Engineer: The target is a BolA-like protein from Thiotrichales, possibly a single domain of it: MTKEQLKDILENSLKNCSADVQSDDNVHFSATIIAEEFNDMPSKVKRQQLVYSKINKYILSGELHAIAMKTIATNEVK

The starting binder is a nanobody, numbered sequentially rather than by an antibody scheme: EVQLVESGGGLVQAGGSLRLSCAASGFTFDFYVDGWYRQAPGKQRVVVASIDTAGSTYYANSVKGRFTISRDNAKNTVYLQMNSLKPEDTAVYYCARPQFTGEGYYDSWGQGTQVTVSS

In silico complex, binder last:
Amino acid sequence: MTKEQLKDILENSLKNCSADVQSDDNVHFSATIIAEEFNDMPSKVKRQQLVYSKINKYILSGELHAIAMKTIATNEVK
Amino acid sequence: EVQLVESGGGLVQAGGSLRLSCAASGFTFDFYVDGWYRQAPGKQRVVVASIDTAGSTYYANSVKGRFTISRDNAKNTVYLQMNSLKPEDTAVYYCARPQFTGEGYYDSWGQGTQVTVSS
């Protein structure tokens, strides 16, 4: 999996989503995820659960091994 | 930090069975996936089977119907039941528990256990 593929997956899985995805090895990823769905989710754990639910099949298949994520609601962007 | 220890490998004839165990200890986050991977000589390490905290499973096509992954939460142990073994299953088998946090991840692996299937 490439960082561009993961970016597309994230942005298509969440409403009004912008994802900045970085990876040096296409195995370990870092993502900053800004999404409208997070506006109703003040808990970071719940935001991470939502993202995880959208990408879980890629983690199970081994296509995505590790991801670190920062979750930002659209109403938190200044 | 989580520590993973594999056991149950060995030499078995084709058609036989083995059960691999992966005992986990230490701290574990709420979201992780347990996986069994294998690496045959001269090949890359590949996923064989995986299971998440909700019990959803994945199997590589080459092992579907023959291998079963399971977890005993009381023992913090993940198992791989391998039936109808073929010489092509010969590899070092590793367990892994990638864990996910908000701003980080852990890449935890066991030491590996050799499985050899003779014809």

Where is the site?

Analyst: It spans helical target residues, including Y52, N56, I59 and L60, the loop residue H65, and strand residues H28 and A66 to M69. Every structure and outcome here reflects a model's prediction, not a laboratory measurement.

Engineer: With the starting design as the baseline, does Y105E cost us anything in binding?

Analyst: Yes, predicted binding drops. This CDR3 substitution trades an aromatic ring for a negative charge. Neither design docks reliably, so contacts can't explain the drop.

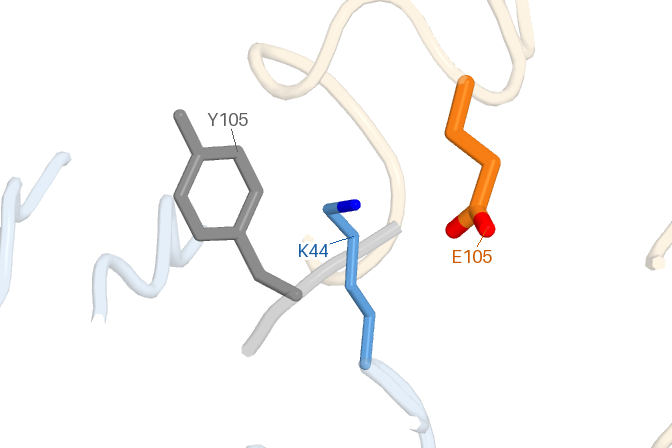
Y105E near target K44, with the old binder laid onto the new pose (old side chain gray, new orange, target residues blue). Dashes in these pictures mark polar contacts in a single prediction; the text follows the consensus of the predictions, so the two can differ.

Engineer: What is the net effect of D52F, in CDR2?

Analyst: A net loss in predicted binding. A small acid becomes a bulky hydrophobic residue, but the binder's placement stays uncertain, as does the cause. The baseline stands.

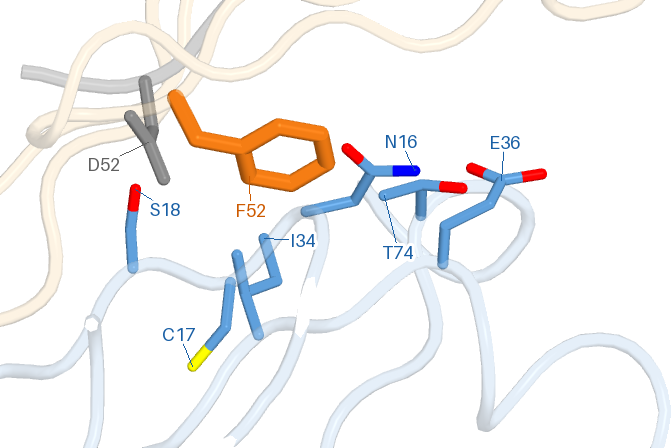
D52F with target N16, C17, S18, I34, E36 and T74, the old binder laid onto the new pose.

Engineer: Does F31Y/P98K reduce affinity?

Analyst: No, it raises predicted affinity greatly and becomes the baseline. A definite binding mode emerges: Y31 in CDR1 rests against target Y52, and K98 in CDR3 hydrogen-bonds to target H65. Tyrosine adds a hydroxyl, while replacing proline may free the loop's backbone. This variant alone can't divide the credit.

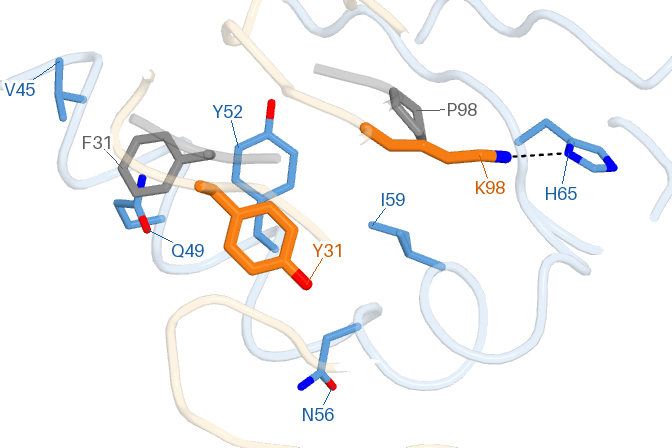
F31Y/P98K with target V45, Q49, Y52, N56, I59 and H65.

Engineer: What happens when the binder carries Y31R?

Analyst: Binding is predicted to deteriorate sharply. Y31 lies against target Y52, whereas the arginine variant has no dependable placement. A flexible, charged chain is probably a poor substitute for that ring.

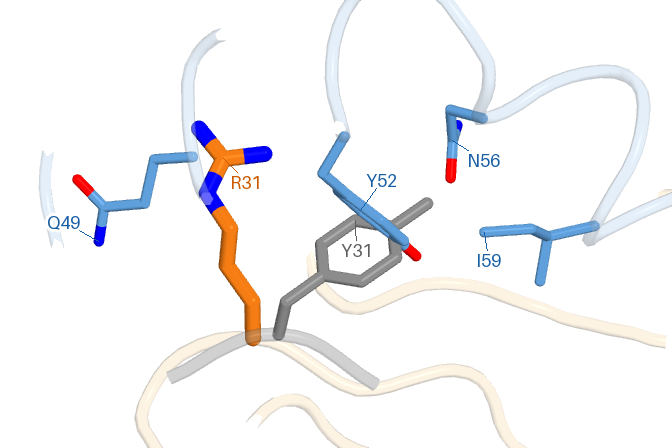
Y31R with target Q49, Y52, N56 and I59.

Engineer: Does D52Y cost us anything?

Analyst: Yes, a great deal of predicted binding. The binder's D52 hydrogen-bonds to target N56, and with tyrosine the docking becomes uncertain. A short carboxylate plausibly meets that amide where a large ring can't fit.

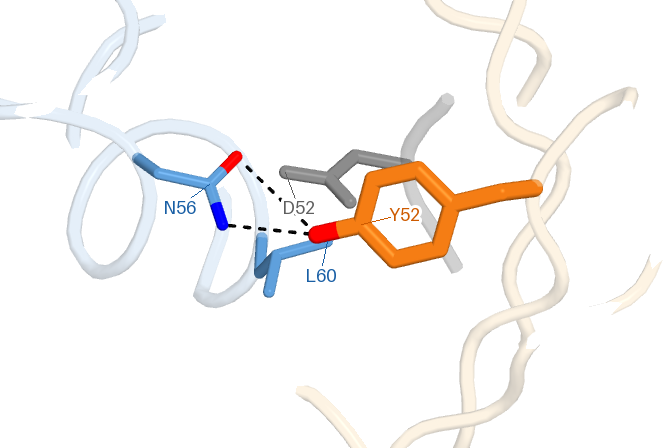
D52Y with target N56 and L60.

Engineer: What is the net effect of G102A, in CDR3?

Analyst: A large predicted loss. The backbone of G102 hydrogen-bonds to target Y52 and to the backbone of target M69, while alanine only grazes target Q48 and M69. Its methyl may block the close approach, or disfavor a backbone shape that glycine allows.

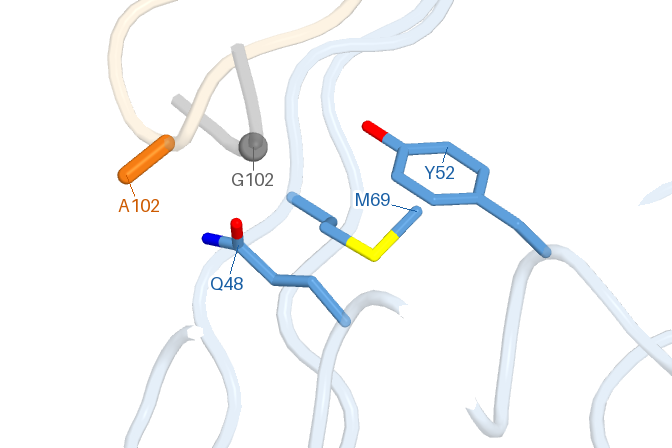
G102A with target Q48, Y52 and M69.

Engineer: Does Y31F reduce affinity?

Analyst: Yes, computed affinity falls steeply. Phenylalanine still contacts target Y52, but the hydrogen bond from the binder's G102 to that residue disappears. Since K98 remains, this variant isolates the Y31 hydroxyl, which may help align the surrounding interface.

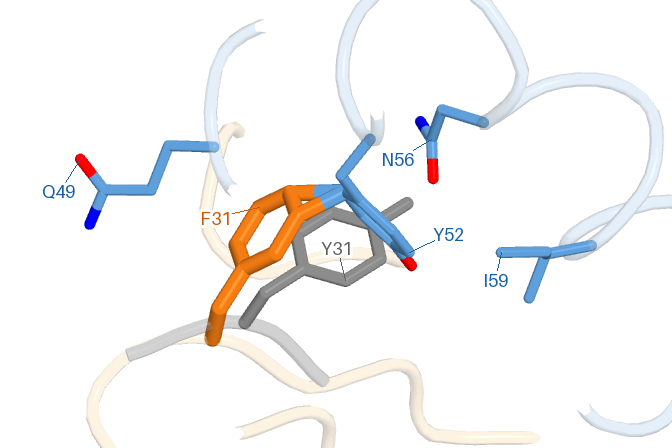
Y31F with target Q49, Y52, N56 and I59.

Engineer: What happens with Y31D?

Analyst: Expected binding deteriorates badly. The ring that meets target Y52 is gone, and the binder finds no convincing position. Aspartate is probably too short and polar to cover that surface.

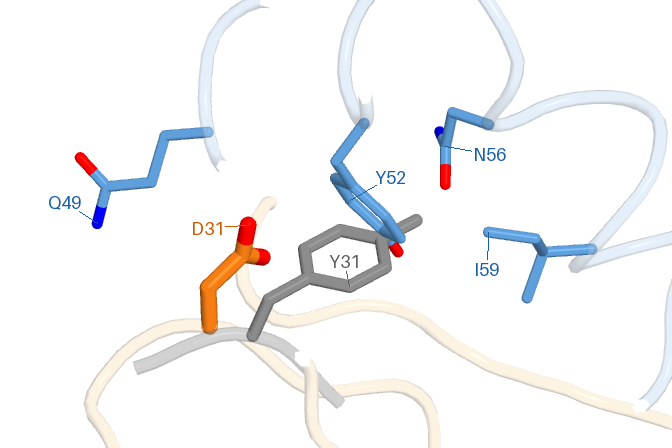
Y31D with target Q49, Y52, N56 and I59.

Engineer: Does K98L/E103M cost us anything?

Analyst: Yes, modelled binding suffers heavily. In the baseline, K98 hydrogen-bonds to target H65 and E103 forms a salt bridge with target K44. The hydrophobic replacements can't make those interactions, and no clear docking remains. Either substitution, or both, could be responsible.

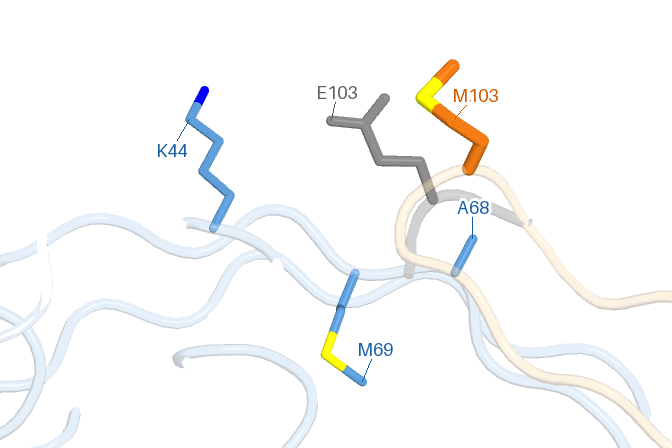
E103M with target K44, A68 and M69.

Engineer: What is the net effect of A54F, in CDR2?

Analyst: A net gain in predicted binding, so it joins the baseline. Alanine makes no consistent contact, whereas phenylalanine reaches target Q49, Y52 and S53, probably burying more of the helix.

Other contacts shift too. Y31 gains target I59 and D52 gains target L60, while V33 loses target I59, S50 loses target L60, and K98 loses its hydrogen bond to target H65.

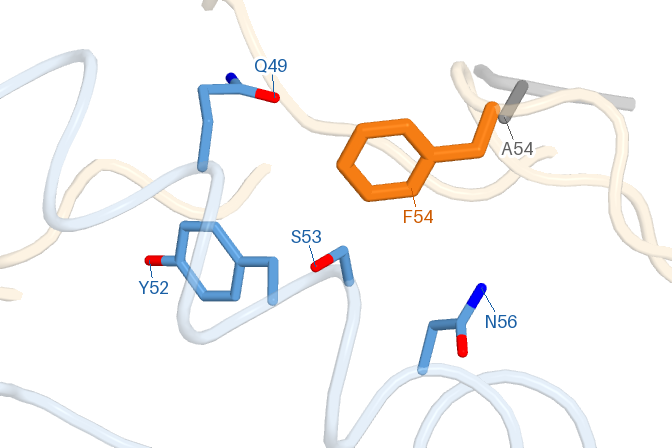
A54F with target Q49, Y52, S53 and N56.

Engineer: With F54 present, does Y31F reduce affinity?

Analyst: Yes, predicted affinity is far lower. The ring leaves target Y52 and I59 for Q49. V33 loses target L60, F54 loses target Q49, and S56 loses its hydrogen bond to target N56. Contact between S50 and target L60 and a G102 backbone hydrogen bond to target Q48 appear, but don't compensate. The hydroxyl again seems to matter for alignment.

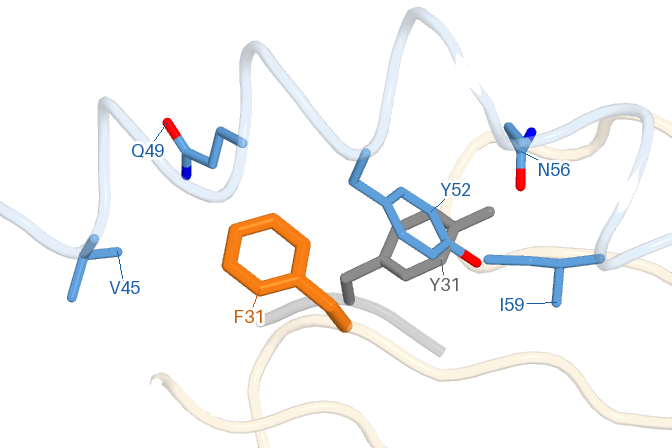
Y31F with target V45, Q49, Y52, N56 and I59.

Engineer: What happens when this baseline carries Y31R?

Analyst: Computed binding deteriorates greatly. Arginine keeps contact with target Y52 and hydrogen-bonds to target N56, but gives up target I59. V33, S50 and K98 recover their earlier contacts, while D52 loses target L60 and F54 loses target Q49 and Y52. The added hydrogen bonds apparently can't repay the disturbed packing.

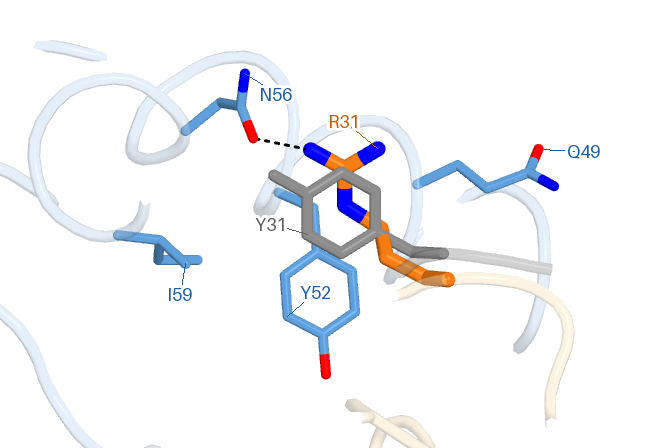
Y31R with target Q49, Y52, N56 and I59.

Engineer: Does Y31F/F54D cost us anything?

Analyst: Yes, the predicted cost is large. F31 retains target Y52 but not I59, and D54 holds none of phenylalanine's helix contacts. V33 regains target I59, but S56 loses its hydrogen bond to target N56. Y31F is already very damaging alone, so the share due to F54D is unclear.

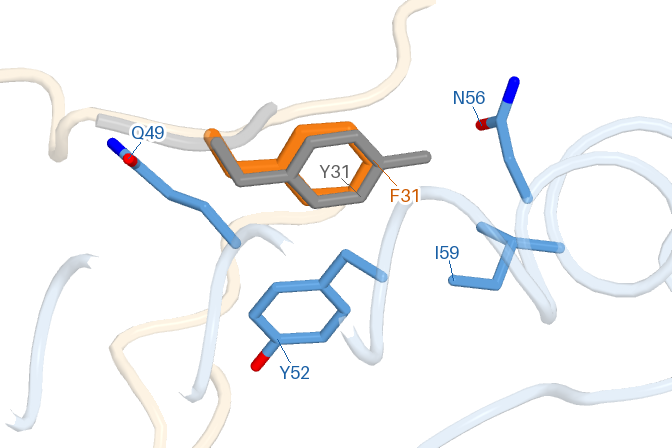
Y31F with target Q49, Y52, N56 and I59.

Engineer: What is the net effect of T101Y, in CDR3?

Analyst: A net gain in modelled binding, and this variant becomes the baseline. Both threonine and tyrosine merely brush target Q48 and Y52, so direct contacts don't explain it. Elsewhere, S50 meets target L60, K98 hydrogen-bonds to target H65 again, and Y105 gains target I67. The tyrosine may act indirectly, by changing how the loop sits.

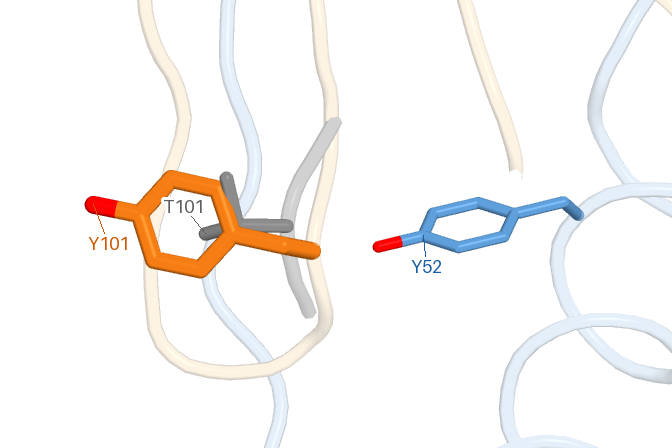
T101Y with target Y52.

Engineer: Does Y31R/D52E reduce affinity?

Analyst: Yes, expected affinity drops sharply. In the baseline, Y31 covers target Y52 and I59, while D52 hydrogen-bonds to target N56 and touches target L60. The variant can't be placed reliably. Glutamate keeps the charge and may be too long, but Y31R does so poorly on earlier baselines that it could account for the loss itself.

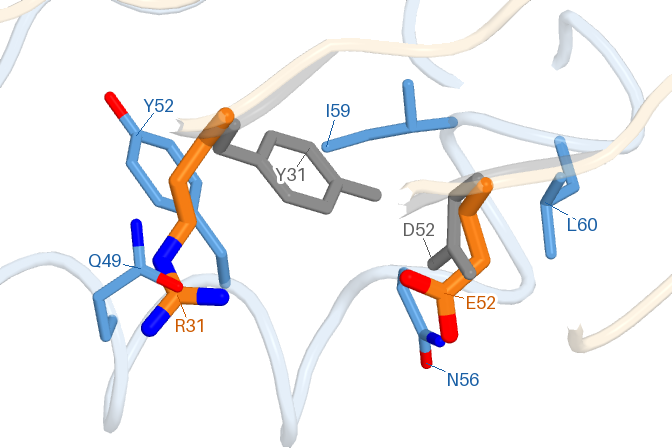
Y31R/D52E laid onto the earlier design's pose, with target Q49, Y52, N56, I59 and L60.

Engineer: What happens with Y105S?

Analyst: Binding is predicted to deteriorate. Y105 spreads across target H28, A66, I67 and A68, whereas serine only skims target A66. That strand surface probably needs a broad side chain, so the baseline keeps its tyrosine.

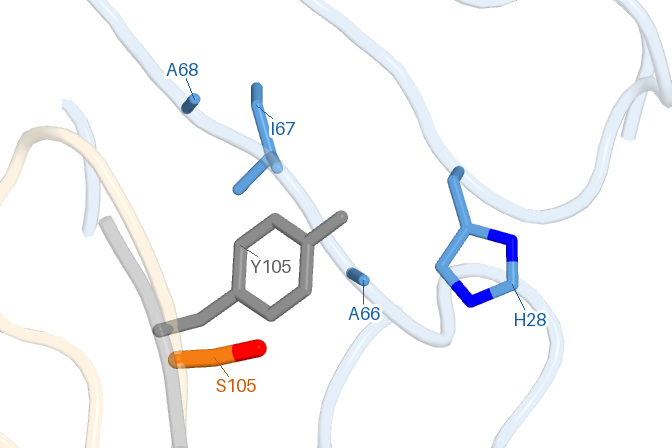
Y105S with target H28, A66, I67 and A68.

Engineer: Which design is best overall?

Analyst: The F31Y/A54F/P98K/T101Y variant, predicted to bind far better than the start: EVQLVESGGGLVQAGGSLRLSCAASGFTFDYYVDGWYRQAPGKQRVVVASIDTFGSTYYANSVKGRFTISRDNAKNTVYLQMNSLKPEDTAVYYCARKQFYGEGYYDSWGQGTQVTVSS

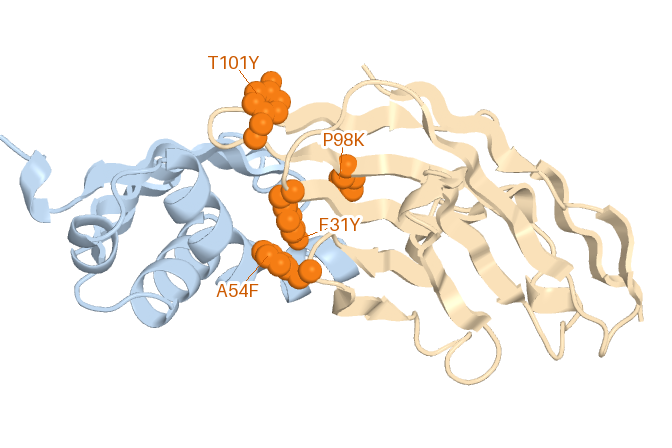
The final complex, with the target pale blue, the binder pale orange and the side chains that differ from the start as orange spheres.

Engineer: What does this target want from a binder?

Analyst: The predictions favor aromatic rings around target Y52, supplied by the binder's Y31, F54 and F100, with Y31 and F100 also covering target I59. Position 31 prefers tyrosine over phenylalanine, arginine or aspartate. Nearby, the short polar D52 and S56 hydrogen-bond to target N56, while V33, S50 and Y58 gather around target L60. The roles of V33, S50, S56, Y58 and F100 rest on modelled contacts alone, since no variant changes them.

In CDR3, the predictions favor glycine at 102 for backbone hydrogen bonds to target Y52 and M69, and tyrosine at 105 to cover the strands. They also favor tyrosine at 101, perhaps to position the loop. K98 reaches target H65, though its own contribution is never isolated.

They argue against enlarging residues 52 or 102, removing the ring at 54 or 105, and making 98 and 103 hydrophobic together. They also warn against accepting a new hydrogen bond at the expense of the aromatic packing on the target's helix.